User: The target is the Shewanella flagellar protein FliL: MAIGSKKIGKLSGLTMVFLAWSAGIFWVGWKSPELFGEPFTAFEPAPKVAQFYPLEKFIFSVPGKDTSHYLLLEMALKSRSDDAANIIRDADPLIKNALMKMFSQKEYEELHASHQLELLQTEAQVLLATVLTENNFSIELDDVLFTRMVIQ

The starting minibinder is: DLMIKMIILELLRATIANIRYLRRRRDRIKNSPEADSEPGKRAIRIVDFLIRIGKELLREFRKLLNQ

How does it sit?

Advisor: All structures and outcomes here are computed, with no measured affinities behind them. The binder's two helices meet two helical stretches of FliL. Binder Leu11, Asn18, Leu50, Leu57 and Phe61 gather around target Phe18, Trp21 and Ile25, while binder Leu12, Ile16 and Leu58 cover the face from target Val126 to Glu134. Salt bridges reach target Glu123, Glu134 and Glu140.

User: Does changing the binder's leucine 12 to tryptophan leave binding unchanged?

Advisor: Yes, predicted binding is about the same. The larger ring keeps target Val126, reaches Leu127 and hydrogen-bonds to Thr130. Losses elsewhere, including binder Lys5's salt bridge to target Glu123, may offset this. The starting design remains the incumbent, the one each variant is built on and compared with.

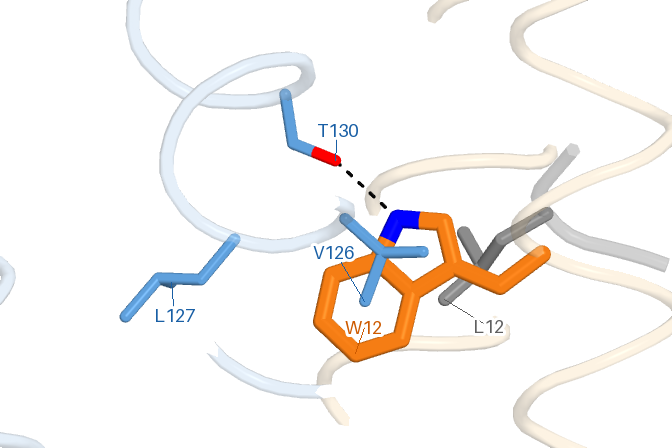
Leucine 12 to tryptophan beside Val126, Leu127 and Thr130, with the old side chain gray, the new orange and target residues blue. Dashes in these pictures mark polar contacts in a single prediction; some don't hold up in repeat predictions, and the text doesn't count them.

User: Claim: the leucine 2 to serine variant binds better. Agree or disagree?

Advisor: Disagree; it is predicted to be about equal. Leucine only grazes target Leu119, so little seems lost when serine finds no lasting partner.

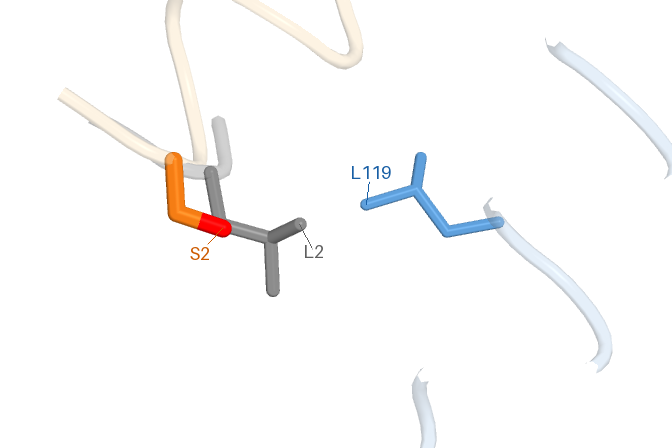
Leucine 2 to serine near target Leu119.

User: How would leucine 50 to arginine with phenylalanine 61 to glycine affect engagement?

Advisor: They greatly weaken predicted engagement. Position 50 loses its packing against target Ile25 and its backbone hydrogen bond to Trp21, while glycine cannot replace the ring against target Leu14 and Phe18. The binder shifts, and its Asn18 loses target Trp21 and Ser22. Lost hydrophobic packing is a plausible cause, though neither change is isolated.

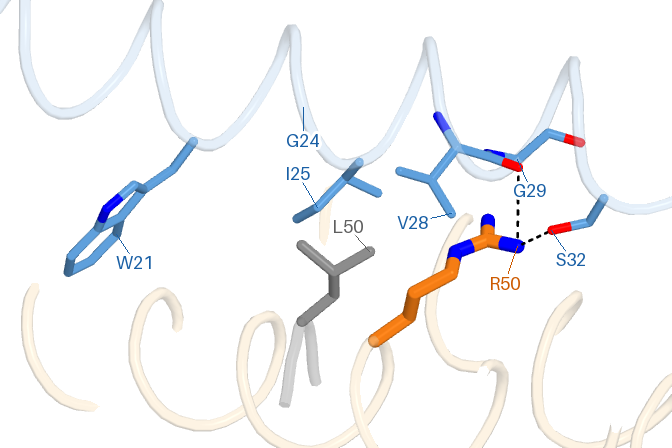
Leucine 50 to arginine near target Trp21, Ile25, Val28 and Ser32.

User: Is isoleucine 19 to asparagine with isoleucine 46 to glutamine likely to be harmful?

Advisor: Yes, predicted binding falls. Asn19 keeps target Trp21 but loses Thr133, while position 46 still just brushes target Val28. Both changes replace hydrophobic side chains with amides, which may suit these surfaces less well.

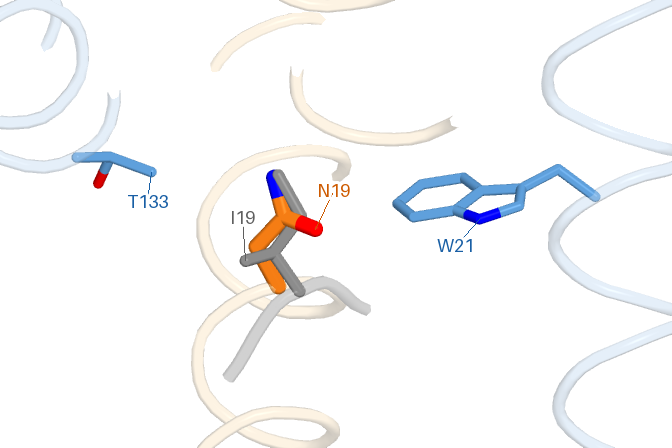
Isoleucine 19 to asparagine with target Trp21 and Thr133.

User: Does isoleucine 16 to proline with leucine 50 to asparagine leave binding unchanged?

Advisor: No, predicted binding drops sharply. Ile16 originally rests on target Ala129 and Thr130, and Leu50 on target Ile25, but this variant cannot be placed reliably. Proline may disrupt the first helix, and asparagine may be too polar for its site.

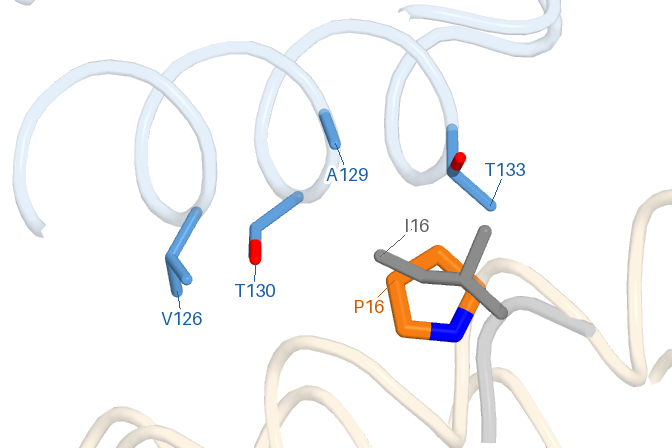
Isoleucine 16 to proline near target Ala129 and Thr130.

User: Claim: tyrosine 21 to arginine beats the incumbent. Agree?

Advisor: Disagree; the prediction is roughly level. The ring's contact with target Ile25 disappears, while binder Leu22 picks up target Trp21, perhaps compensating.

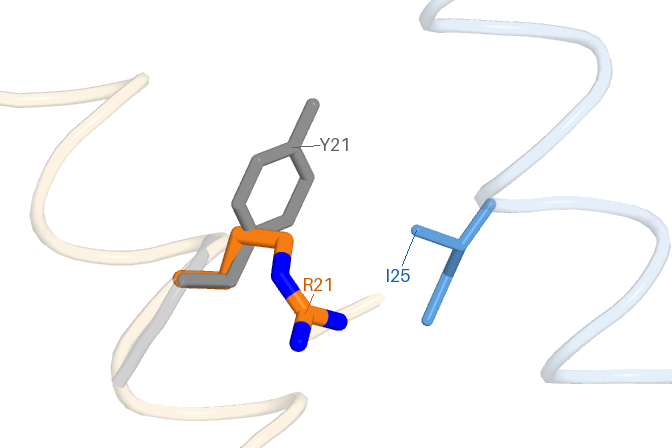
Tyrosine 21 to arginine beside target Ile25.

User: What would arginine 28 to glutamate with isoleucine 29 to alanine do to engagement?

Advisor: Modelled engagement stays about the same. Position 28 gives up a faint contact with target Phe43, and the small Ala29 meets target Phe36, as does binder Val47, without evident benefit.

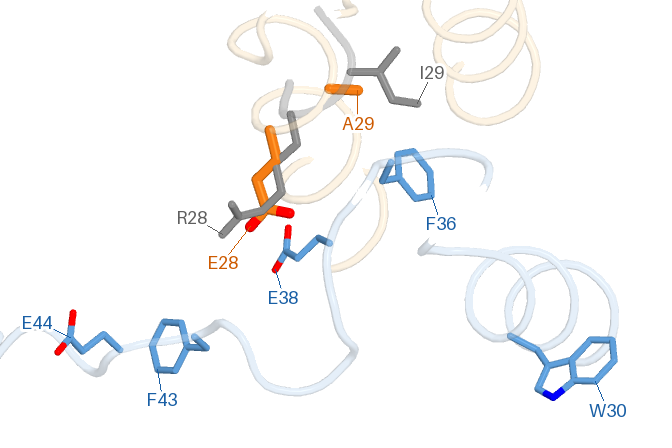
Arginine 28 to glutamate and isoleucine 29 to alanine near target Phe36 and Phe43.

User: Is leucine 12 to arginine with arginine 20 to methionine likely to hurt?

Advisor: Yes, it is expected to bind worse. Arg12 keeps target Val126 and hydrogen-bonds to Thr130, but brings charge to a largely nonpolar patch. Met20 lies against target Thr133, Ile139 and Glu140 without the old salt bridge, and binder Phe61 loses target Phe18. Which difference matters is unclear.

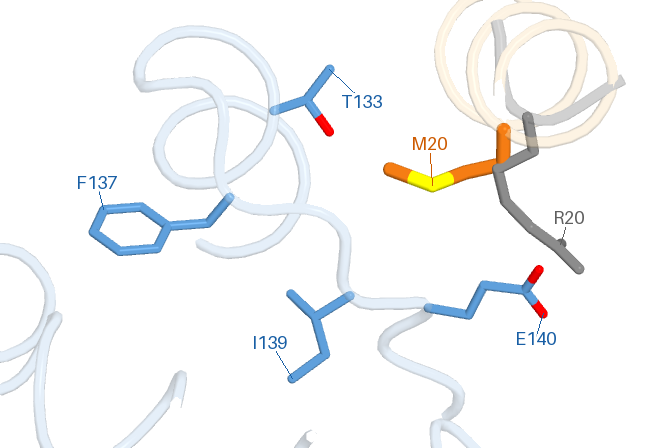
Arginine 20 to methionine with target Thr133, Ile139 and Glu140.

User: Does binding stay the same with glutamate 34 to arginine and glutamate 60 to glutamine?

Advisor: Yes, essentially, in the prediction. Arg34, in the binder's loop, only skims target Phe36 to Glu38. Gln60 leans on target Leu14 as glutamate does, suggesting that contact needs no charge.

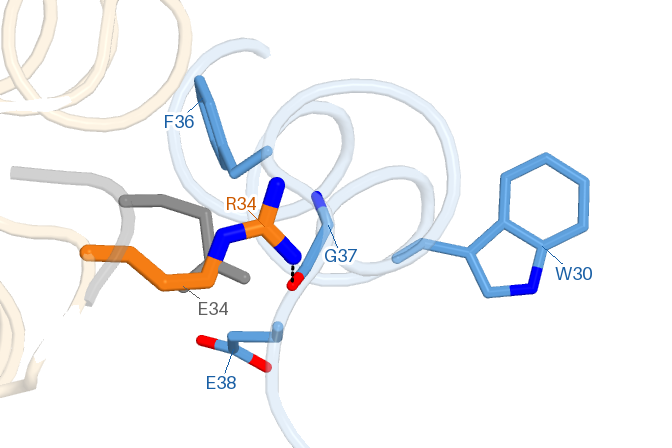
Glutamate 34 to arginine near target Phe36, Gly37 and Glu38.

User: Claim: leucine 50 to glutamine with glycine 54 to tryptophan makes a better binder. Agree?

Advisor: Disagree; it is predicted to bind far worse, with no dependable placement. In the incumbent, Leu50 touches target Ile25 and Gly54 sits close to target Trp21. A bulky ring may not fit there, and glutamine may replace leucine's packing poorly; either could be responsible.

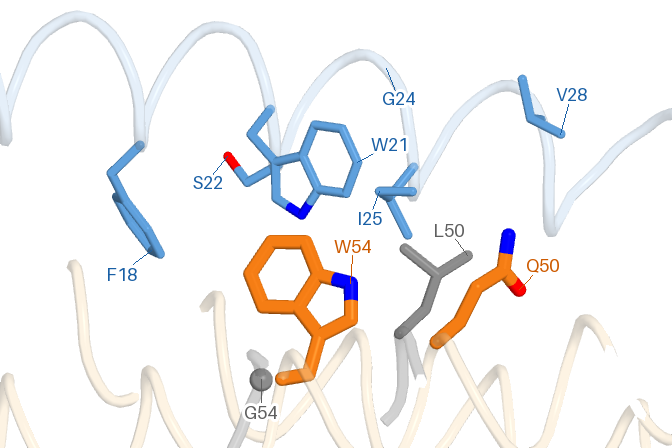
Leucine 50 to glutamine and glycine 54 to tryptophan near target Phe18, Trp21 and Ile25.

User: How would arginine 28 to histidine with leucine 57 to isoleucine alter engagement?

Advisor: Computed engagement is much the same. Ile57, similar to leucine in size and character, retains target Val17, Phe18 and Trp21. His28 has no stable partner, while binder Arg24 gains target Phe43 and a salt bridge to Glu140.

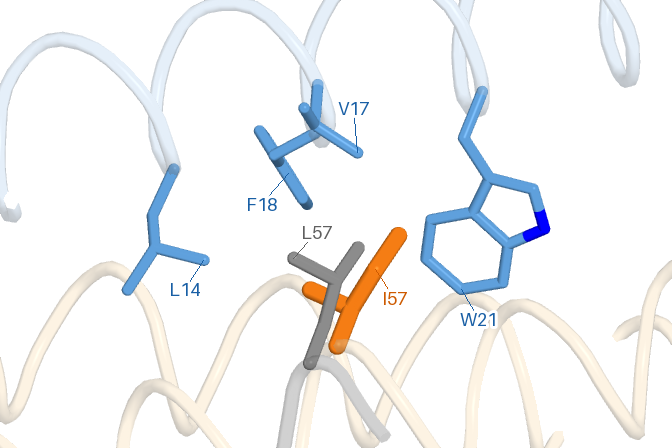
Leucine 57 to isoleucine against target Val17, Phe18 and Trp21.

User: Is leucine 11 to isoleucine with alanine 43 to arginine likely to do harm?

Advisor: No, it is predicted to be neutral, so the starting design is still the incumbent. Ile11 preserves the hydrophobic contact with target Phe18. Arg43 reaches target Glu34 where alanine has no regular contact, to no apparent advantage.

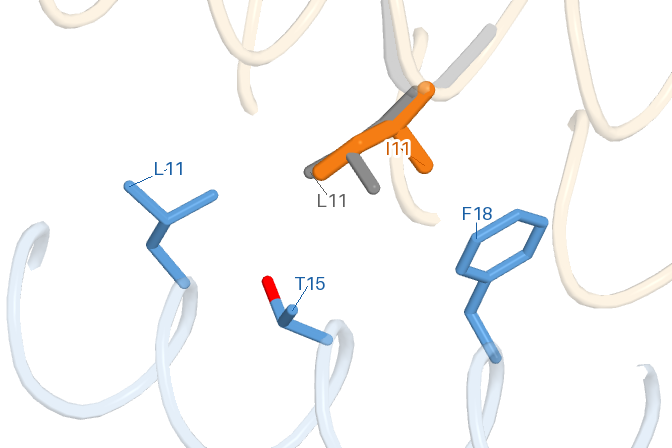
Leucine 11 to isoleucine near target Leu11, Thr15 and Phe18.

User: Does valine 47 to alanine leave binding unchanged?

Advisor: No, predicted binding goes up, and this variant becomes the incumbent. Valine has no consistent contact, whereas alanine settles against target Phe36. Binder Arg25 also hydrogen-bonds to that residue's backbone, and binder Ile46 meets target Val28. The smaller side chain may let the surfaces approach more closely.

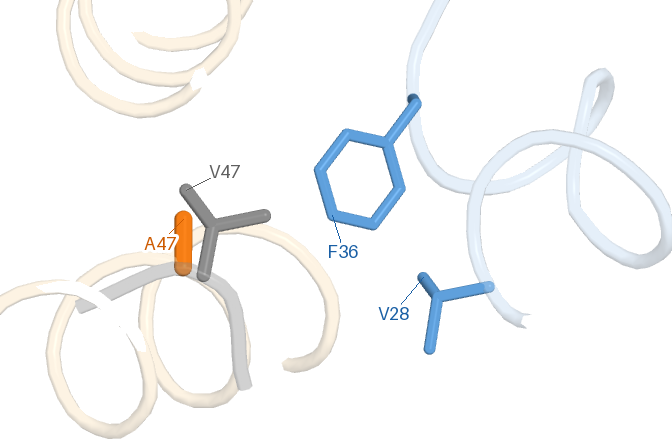
Valine 47 to alanine with target Val28 and Phe36.

User: Claim: adding isoleucine 16 to leucine and arginine 20 to tyrosine improves on that. Agree?

Advisor: Agree, it is predicted to bind better, and both changes carry forward with Ala47. Leu16 adds target Val126 to Ala129 and Thr130. Tyr20 gives up the salt bridge but lies against target Ile139 and Glu140. Broader packing may explain the gain, though neither change can take sole credit.

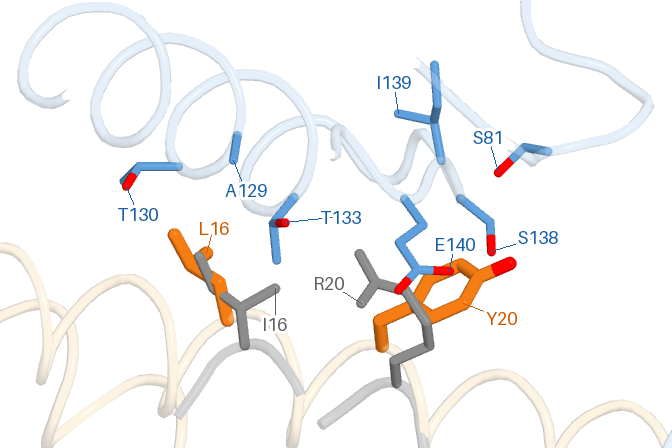
Isoleucine 16 to leucine and arginine 20 to tyrosine near target Ala129, Thr130, Ile139 and Glu140.

User: How would arginine 25 to glutamine with proline 39 to glycine affect engagement?

Advisor: They strengthen modelled engagement, and both join the incumbent. Gln25 keeps target Phe40 and adds a hydrogen bond to the Thr41 backbone, while position 39 still only grazes target Phe36. Binder Tyr20 loses its packing on target Ile139 but bonds to the Leu141 backbone, and binder Arg23 trades target Asn136's backbone for Ile139's. The pair may improve the fit to these loops.

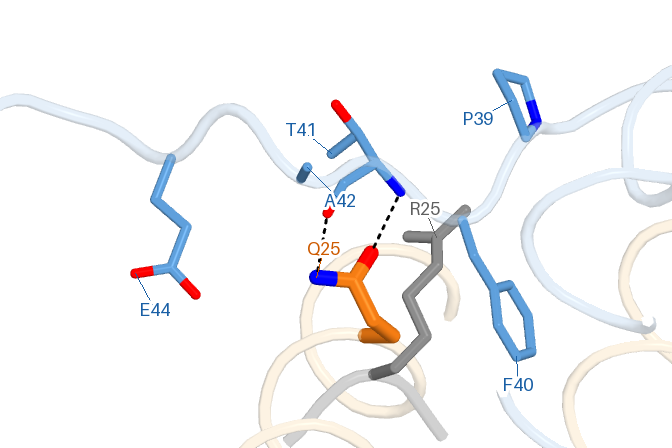
Arginine 25 to glutamine beside target Phe40 and Thr41.

User: Is glutamate 34 to glutamine likely to be harmful?

Advisor: No, the expected effect is neutral, and the incumbent stays. Unlike glutamate, the uncharged amide rests against target Glu38, but this seems to add little.

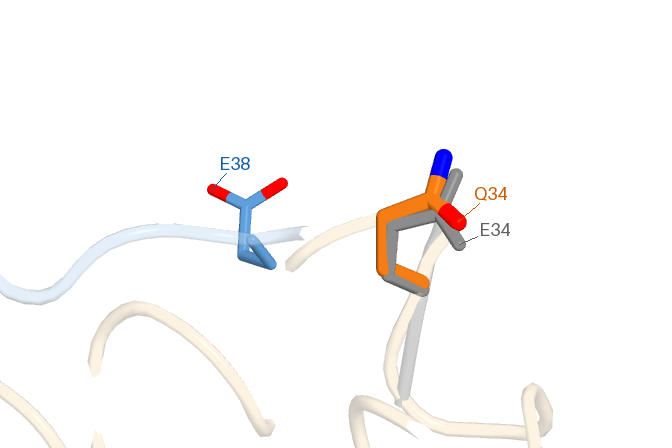
Glutamate 34 to glutamine beside target Glu38.

User: Which design is best overall?

Advisor: The one carrying Leu16, Tyr20, Gln25, Gly39 and Ala47, which has a confidently modelled interface and is predicted to bind far better than the start: DLMIKMIILELLRATLANIYYLRRQRDRIKNSPEADSEGGKRAIRIADFLIRIGKELLREFRKLLNQ

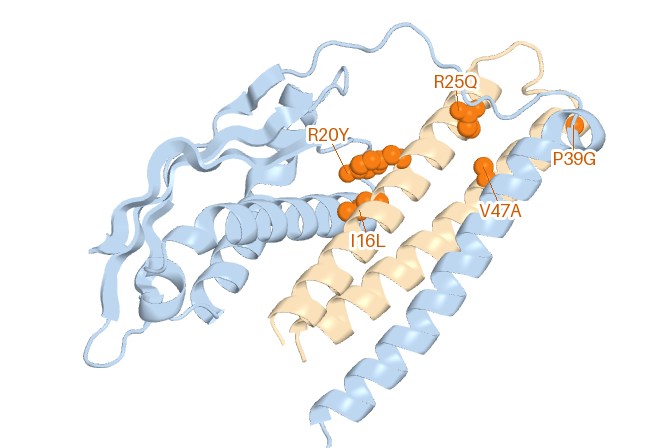
The final complex, with the target pale blue, the binder pale orange and changed side chains as orange spheres.

User: What does this target want from a binder?

Advisor: The predictions favor a hydrophobic center, with binder positions 11, 19, 50, 57 and 61 around target Phe18, Trp21 and Ile25, and binder Asn18 bonding to target Ser22. Isoleucine appears acceptable at 11 and 57. Along target Val126 to Thr130, they favor nonpolar side chains at binder 12 and 16, with Leu16 accompanied by Tyr20 beside target Glu140. Near target Phe36 to Thr41, they favor a small alanine at binder 47, the only gain traced to a single change, and Gln25 paired with Gly39.

They disfavor polar or charged residues at binder 50, proline at 16, tryptophan at 54, glycine at 61, amides at 19 and 46, and Arg12 with Met20. Each of those warnings comes from paired changes, so individual blame remains uncertain.